User: Which surface of the target, a STAS/SEC14 domain-containing protein from Bacteroidota, does this 63-residue minibinder cover?

Target: MTTHKVYSTHFDSELDSVISIWKGYSTSIQFREGTEEMLGIIESNRTQKVLVDLKEMVLIGKDDQEWMDRSFLPSAIEKGMKIVAVVQPDYYFNKVAVESIVYKINQQLLTVNFFKTIEDARVWLKNEK

Starting binder: QNPDLRDDNGEPLSEEEYQAYKSYKALVRAGIGPEDLSPKQQKAYEEAKRIAERADRNAAAAQ

Predicted structure:
């Protein structure tokens, strides 16, 4: 488990899921380092499930949105990511970012669902496959 | 530290308006301007800025 002031990421063996929690403002460097850590955990644990808690995350900027679309998401799918639970951001501009990213996702490749709380997201993931 | 944020009708900000206010202030605090935002985010930024400036003005006028 790795914990930073702006994100923490770990593998939850009970859910068989990466759990990634984001708080505050992250720079592009921090954002990309945290998402690359998620890839490593997906690969090493061979898990299909990811929970991303964005509730307190301030922003994903335009360049990071493009990077997610063109690089992170294709890489994560290749490594086996398939089922994604997103705890919705409270921050207005990050809601816009997440909607833009998810709008472009091919739903035949990824199942993405949104939740208001991490508890609801965990319940859903527990029942998936 | 002004928790009494209101619109031009004197009503407390709705939950959505408060999230816009809080979000705008977080970007200002981080030094993030509209050039780092996508076009859709820039539209949301202008609306959030409008909400925040009105709420701050109304809070100042109430003192």
């Amino acid at each position: 488990m790795t914990t930073h002031k702006v994100y923490s990421t770990h593998f939850d063996s009970e859910l068989d899921s990466v759990i990634s929690i984001w708080k505050g403002y992250s720079t592009s460097i921090q954002f990309r380092e945290g998402t690359e850590e998620m890839l490593g955990i997906i690969e090493s644990n061979r898990t299909q499930k990811v929970l991303v808690d964005l509730k307190e995350m301030v922003l994903i900027g335009k360049d990071d949105q493009e990077w997610m679309d063109r690089s992170f998401l294709p890489s994560a799918i290749e490594k086996g990511m398939k089922i994604v639970a997103v705890v919705q951001p409270d921050y207005y501009f990050n809601k816009v970012a997440v909607e833009s990213i998810v709008y472009k996702i091919n739903q035949q490749l990824l199942t993405v669902n949104f939740f208001k709380t991490i508890e609801d997201a965990r319940v859903w993931l527990k029942n998936e496959k | 530290q002004n928790p009494d944020l209101r619109d031009d009708n004197g009503e407390p900000l709705s939950e959505e308006e408060y999230q816009a206010y809080k979000s705008y202030k977080a970007l200002v605090r981080a030094g993030i301007g509209p050039e780092d935002l996508s076009p859709k985010q820039q539209k949301a930024y202008e609306e959030a800025k409008r909400i925040a400036e009105r709420a701050d003005r109304n809070a100042a006028a109430a003192q």

Expert: It covers a largely hydrophobic patch formed by the target's Y25, the stretch from V58 to Q65, and the aromatic run Y91, Y92 and F93, with V96 nearby. The binder lays two helices and their connecting loop across it. Every structure and outcome here comes from computer prediction, with nothing measured in a lab.

User: What happens when the binder takes A26S and I32L?

Expert: The mutant scores below the starting design, which remains the current lead. In helix 1, A26 rests against the target's V58 and Y91, whereas serine keeps only V58. In the loop, leucine still meets target Y25, but the binder's L27 loses target L59. Hydrophobic packing seems to loosen, though either mutation could be responsible.

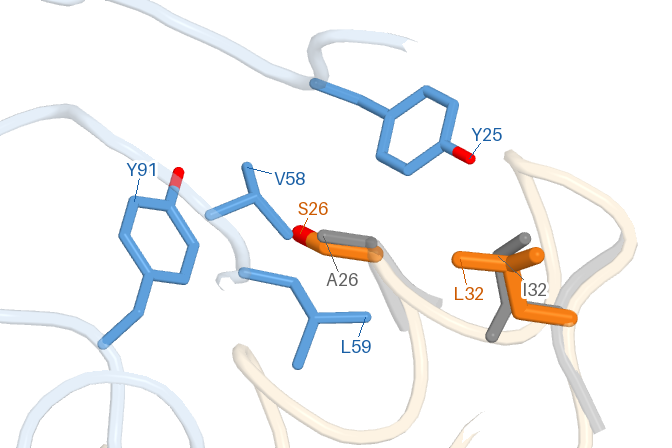
A26S and I32L near target Y25, V58, L59 and Y91, with old side chains gray, new ones orange and target residues blue. In every panel, a dashed line is a polar contact in that particular model; some don't hold up in repeat predictions, and the text doesn't count them.

User: How about Y24E with L37V?

Expert: This pair is predicted to be very damaging. In the lead, Y24 of helix 1 grazes target F93, and L37 in the loop lies against target L59. The mutant cannot be placed reliably on the target, so its contacts are unknown.

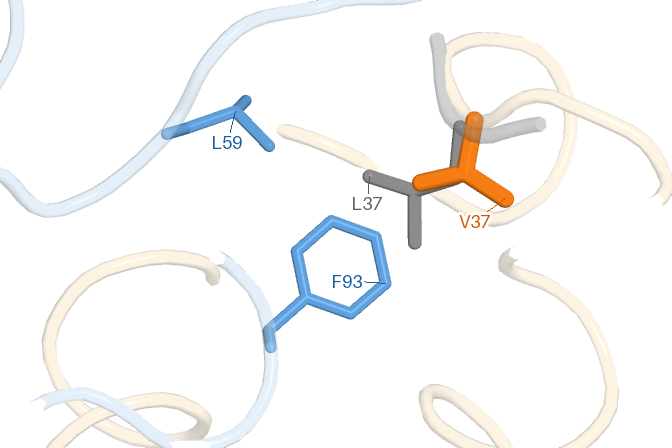
L37V beside target L59 and F93.

User: And R29K?

Expert: It is predicted to be harmless but brings no gain, so R29 stays. Neither arginine nor lysine at this helix 1 position makes a consistent contact with the target, and the positive charge is preserved.

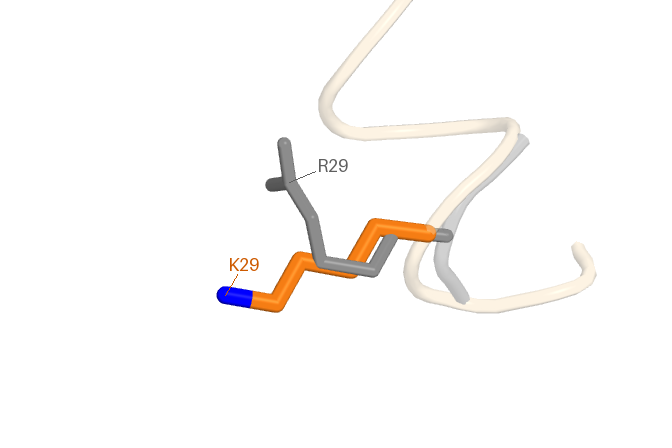
R29K, with no target residue close enough to draw.

User: What does A30R do?

Expert: A30R is predicted to be advantageous, and this mutant becomes the current lead. Position 30 in helix 1 sits against target Y25 before and after, while the binder's A26 loses touch with target V58. A longer side chain may cover the tyrosine ring better than alanine can, although no new partner appears.

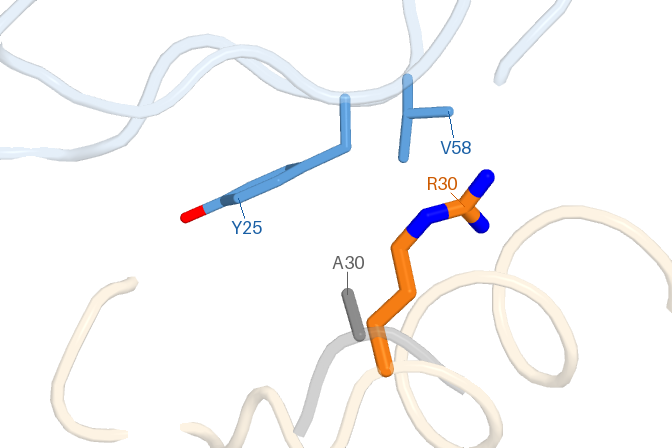
A30R beside target Y25 and V58.

User: What about E16D and E47K on that background?

Expert: They are predicted to be tolerated, leaving the lead as it is. Shortening E16 in helix 1 removes a faint contact with target Y92. Position 47 in helix 2 only skims that tyrosine with either charge, which suggests that both positions are peripheral.

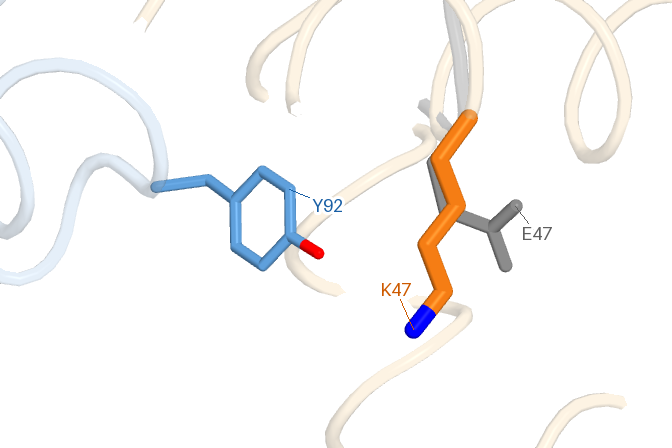
E47K beside target Y92.

User: And Q19S with E47L?

Expert: The mutant scores level with the current lead and is set aside. In helix 1, Q19 only brushes target D90 and Y92, while serine hydrogen-bonds to the D90 backbone. L47 stays at the fringe of target Y92, and the binder's A48 loses that ring. The gain and loss may offset each other.

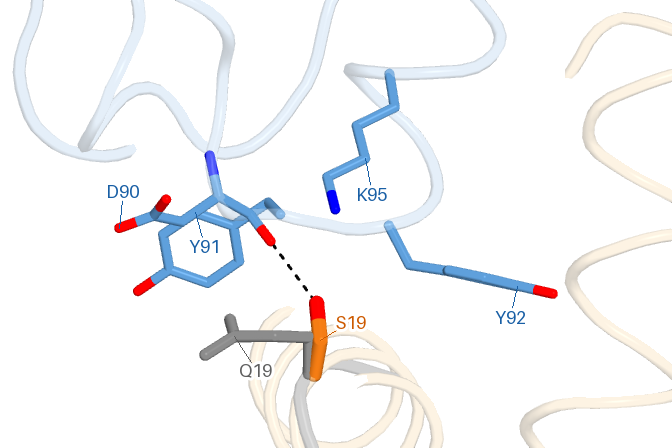
Q19S among target D90, Y91, Y92 and K95.

User: What comes of A44S and A48F?

Expert: Together they are computed to be favorable, and both join the lead. Both alanines in helix 2 lie against target Y92 and F93. S44 gives up F93 but adds a hydrogen bond to Y92, and F48 meets both rings with a much larger surface. Elsewhere, binder A26 and I32 pick up target V58 and L59 respectively, while binder A20 loses Y92. The new bond and fuller aromatic packing are both plausible causes.

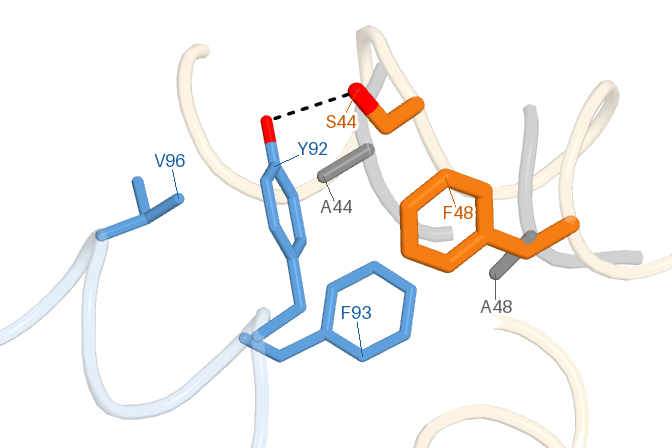
A44S and A48F beside target Y92, F93 and V96.

User: How do Q19N and K40E fare?

Expert: This mutant is expected to be a stronger binder and takes over as the current lead. N19 turns a glancing contact with target D90 into a hydrogen bond to its backbone. Position 40 in helix 2 hardly reaches target V96 and S100 with either residue. Serine at 19 makes a similar bond without a net gain, so the credit cannot go to asparagine alone.

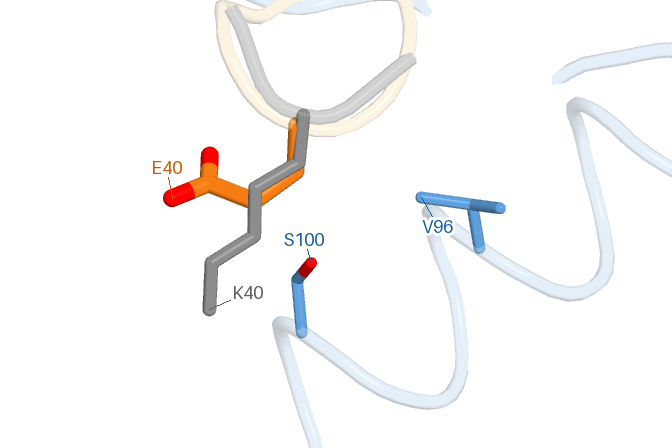
K40E near target V96 and S100.

User: What about R30E and E35D?

Expert: The pair is predicted to be neutral and is not carried forward. Glutamate lies against target Y25 as arginine does, suggesting that charge matters little at 30. Loop residue 35 bonds to target K62 through its own backbone, which a shorter side chain leaves available.

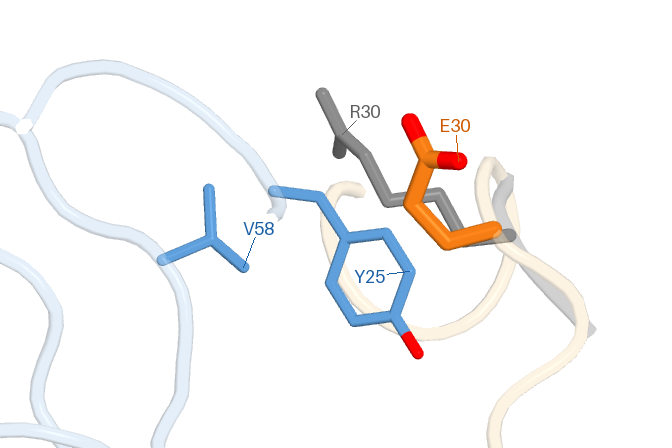
R30E beside target Y25 and V58.

User: And A26R with Q41H?

Expert: These are predicted to be very harmful. In the lead, A26 fits against target V58 and Y91. Q41 in helix 2 hydrogen-bonds to target Q65 and the backbones of I60 and F93, and leans on V96. No dependable bound arrangement emerges for the mutant. Arginine may crowd a tight site, or histidine may fail to reproduce the bonds of the glutamine amide.

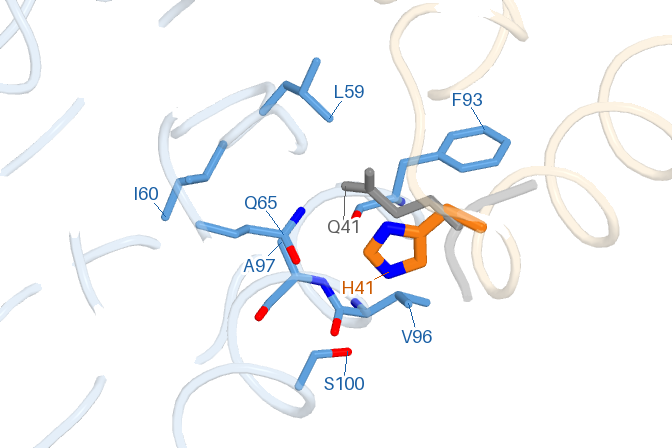
Q41H laid onto the earlier design's pose, near target I60, Q65, F93 and V96.

User: What do N19Y and S38P give?

Expert: An expected weaker binder, so the lead stands. Y19 trades the bond to target D90 for packing on target Y92 and a bond to its backbone. In the loop, P38 presses on target K62, which serine only grazes. Other packing appears too, but binder I32 loses target L59, and Q41 loses its bonds to target I60 and Q65. Those losses may outweigh the added contact.

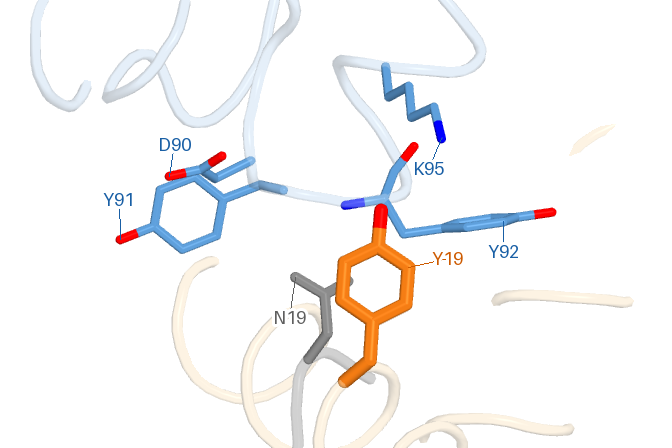
N19Y among target D90, Y91, Y92 and K95.

User: How about L27Y and Y45S?

Expert: The mutant scores far below the current lead. L27 in helix 1 ordinarily nestles against target L59 and F93, and Y45 in helix 2 also covers F93. The mutant's placement is too uncertain to read contacts from. Crowding at 27 and lost aromatic surface at 45 are both possible.

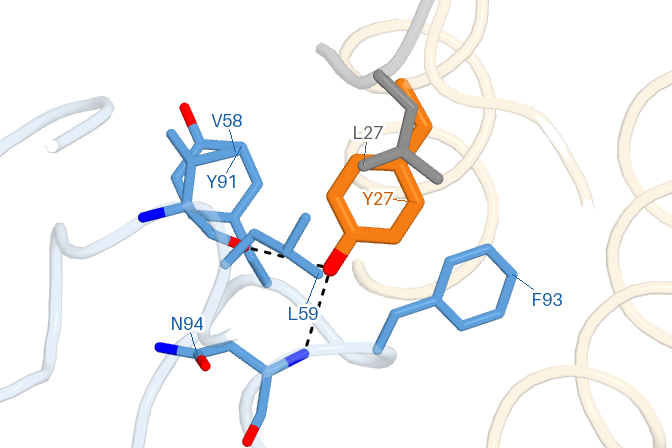
L27Y near target V58, L59, Y91 and F93.

User: What happens with E40Q and Q41I?

Expert: They are computed to be strongly unfavorable. Q40 remains at the edge of target V96. I41 packs against target F93 and V96 but makes none of glutamine's hydrogen bonds, and the backbone bond between binder D36 and target K62 also goes. Binder L37 gains F93, yet hydrophobic contact apparently cannot replace the polar network.

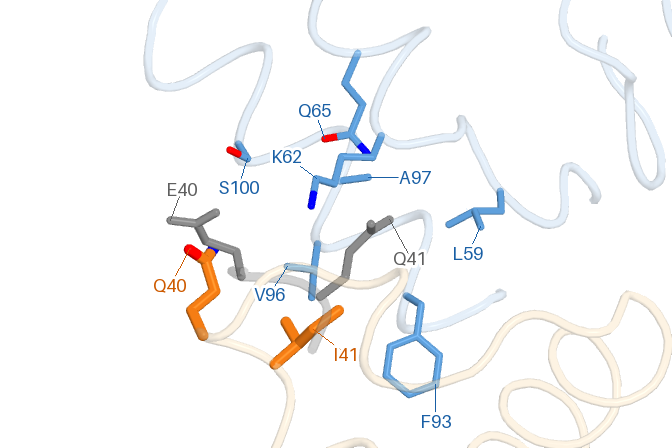
Q41I and E40Q near target K62, Q65, F93, V96 and S100.

User: And R30M with I32Y?

Expert: This is expected to be a much weaker binder. M30 keeps target Y25 and adds L59, while Y32 keeps L59 but leaves Y25. The binder's A26 and R29 now meet Y25. A bulky ring in the loop may rearrange this corner, although the pair does not separate the two mutations.

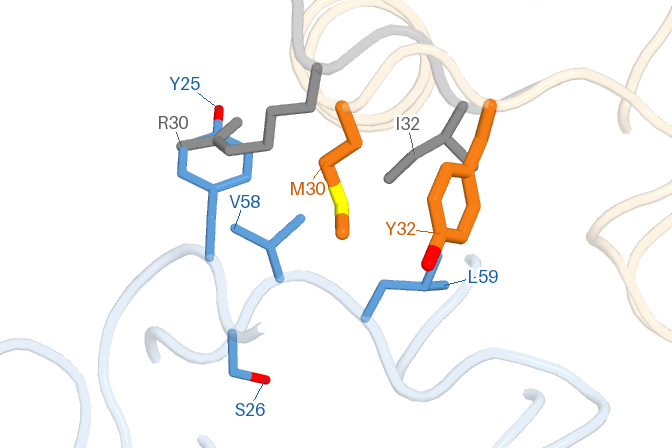
R30M and I32Y beside target Y25, S26, V58 and L59.

User: What does Y24V do by itself?

Expert: It is predicted to be harmful. Valine sits more firmly against target F93 than tyrosine does, but binder N19 loses its bond to target D90. The local contact does not explain the result. Tyrosine may help position helix 1, which would also fit the outcome of the mutant containing Y24E.

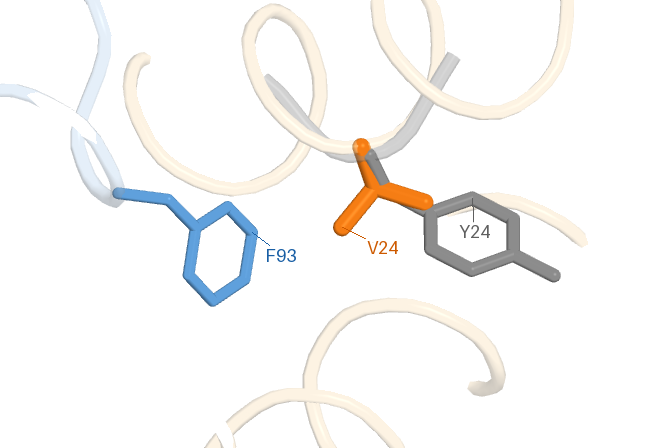
Y24V beside target F93.

User: How about A26V and Y45E?

Expert: The combination is predicted to be highly damaging. V26 retains target Y91 but loses V58, and E45 puts a charge against target F93 in place of a ring. Along helix 1, N19 and S23 lose their bonds to the target backbone, and K22 comes off target Y91. Valine may displace the helix, or glutamate may suit the nonpolar surface poorly.

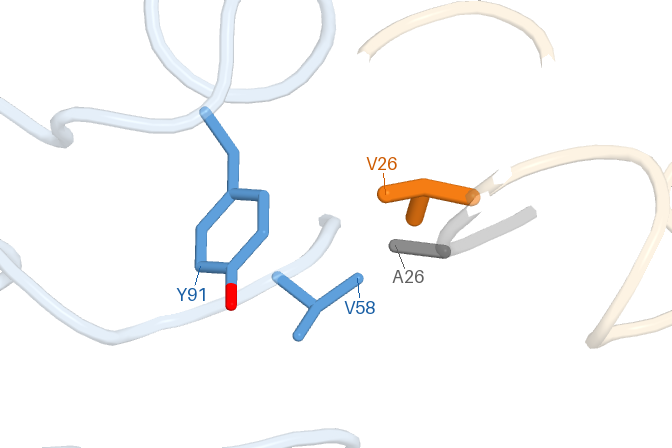
A26V beside target V58 and Y91.

User: And D36S with Q41I?

Expert: That mutant scores far below the lead. S36 in the loop preserves the backbone bond to target K62. I41 again swaps hydrogen bonds for packing on target F93 and V96, while binder L37 gains F93 and I32 loses target L59. Both mutants containing Q41I fall sharply, which points to the missing glutamine, though it is never changed alone.

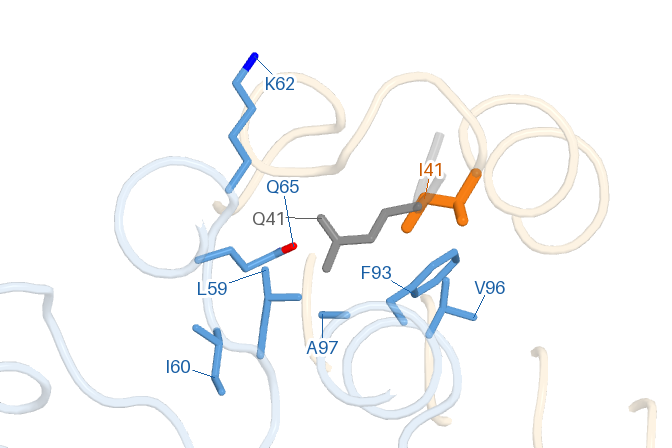
Q41I among target I60, K62, Q65, F93 and V96.

User: What is the effect of I32W?

Expert: It is computed to be very unfavorable. Tryptophan meets target Y25 and L59 just as isoleucine does. The binder's A26 backbone gains a bond to Y25 and L37 reaches target F93, but Q41 loses its bond to target I60. The large ring probably shifts how the binder sits, consistent with the mutant containing I32Y.

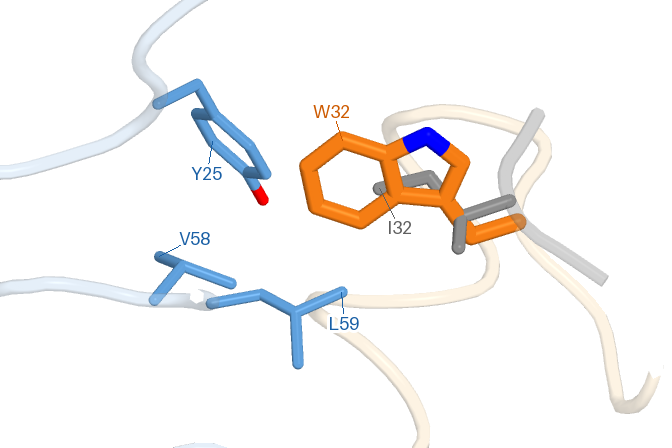
I32W beside target Y25, V58 and L59.

User: What about K22A with R30H?

Expert: These are predicted to be tolerated, with no gain to displace the lead. In helix 1, A22 gives up most of lysine's contact with target Y91. H30 keeps target Y25 and adds V58, and binder S38 settles against target K62. Either the lysine contributes little or the new contacts compensate.

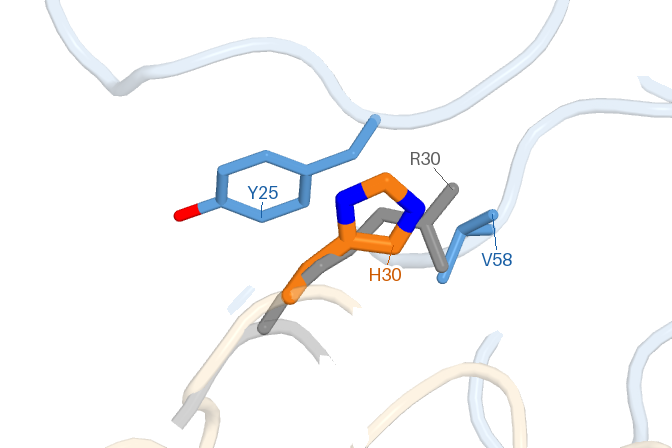
R30H beside target Y25 and V58.

User: Which design comes out best overall?

Expert: The one carrying Q19N, A30R, K40E, A44S and A48F. It scores far above the start, and its interface is predicted with confidence.

Final binder: QNPDLRDDNGEPLSEEEYNAYKSYKALVRRGIGPEDLSPEQQKSYEEFKRIAERADRNAAAAQ

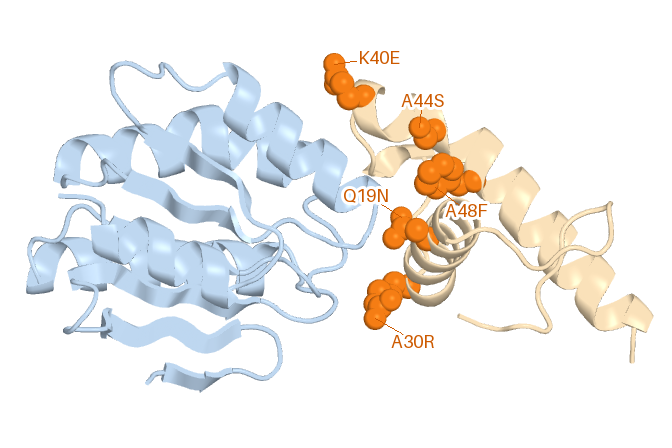
The final complex, with the target pale blue, the binder pale orange and side chains that differ from the start as orange spheres.

User: What does this target want from a binder?

Expert: The predictions favor a polar anchor surrounded by closely fitted hydrophobic packing. The anchor is binder Q41, whose amide bonds to target Q65 and the backbones of I60 and F93. Around it, they favor a small A26 against target V58 and Y91, and aliphatic L27, I32 and L37 over target L59. The target's Y92 and F93 are best served by aromatic Y45 and F48 together with the small hydrogen-bonding S23 and S44. Many of these preferences rest on paired mutations, so individual contributions are inferred.

At the rim, position 30 appears to prefer something larger than alanine against target Y25, with arginine, glutamate and histidine all accommodated, and N19 offers a bond to the target's D90 backbone. Binder positions 16, 29, 35 and 47 accept the substitutions tried.

The predictions argue against bulky aromatics at 32, replacing Q41 or Y24, and combinations that enlarge A26 or strip the ring from Y45. They also disfavor extra packing that comes at the cost of the anchor's hydrogen bonds.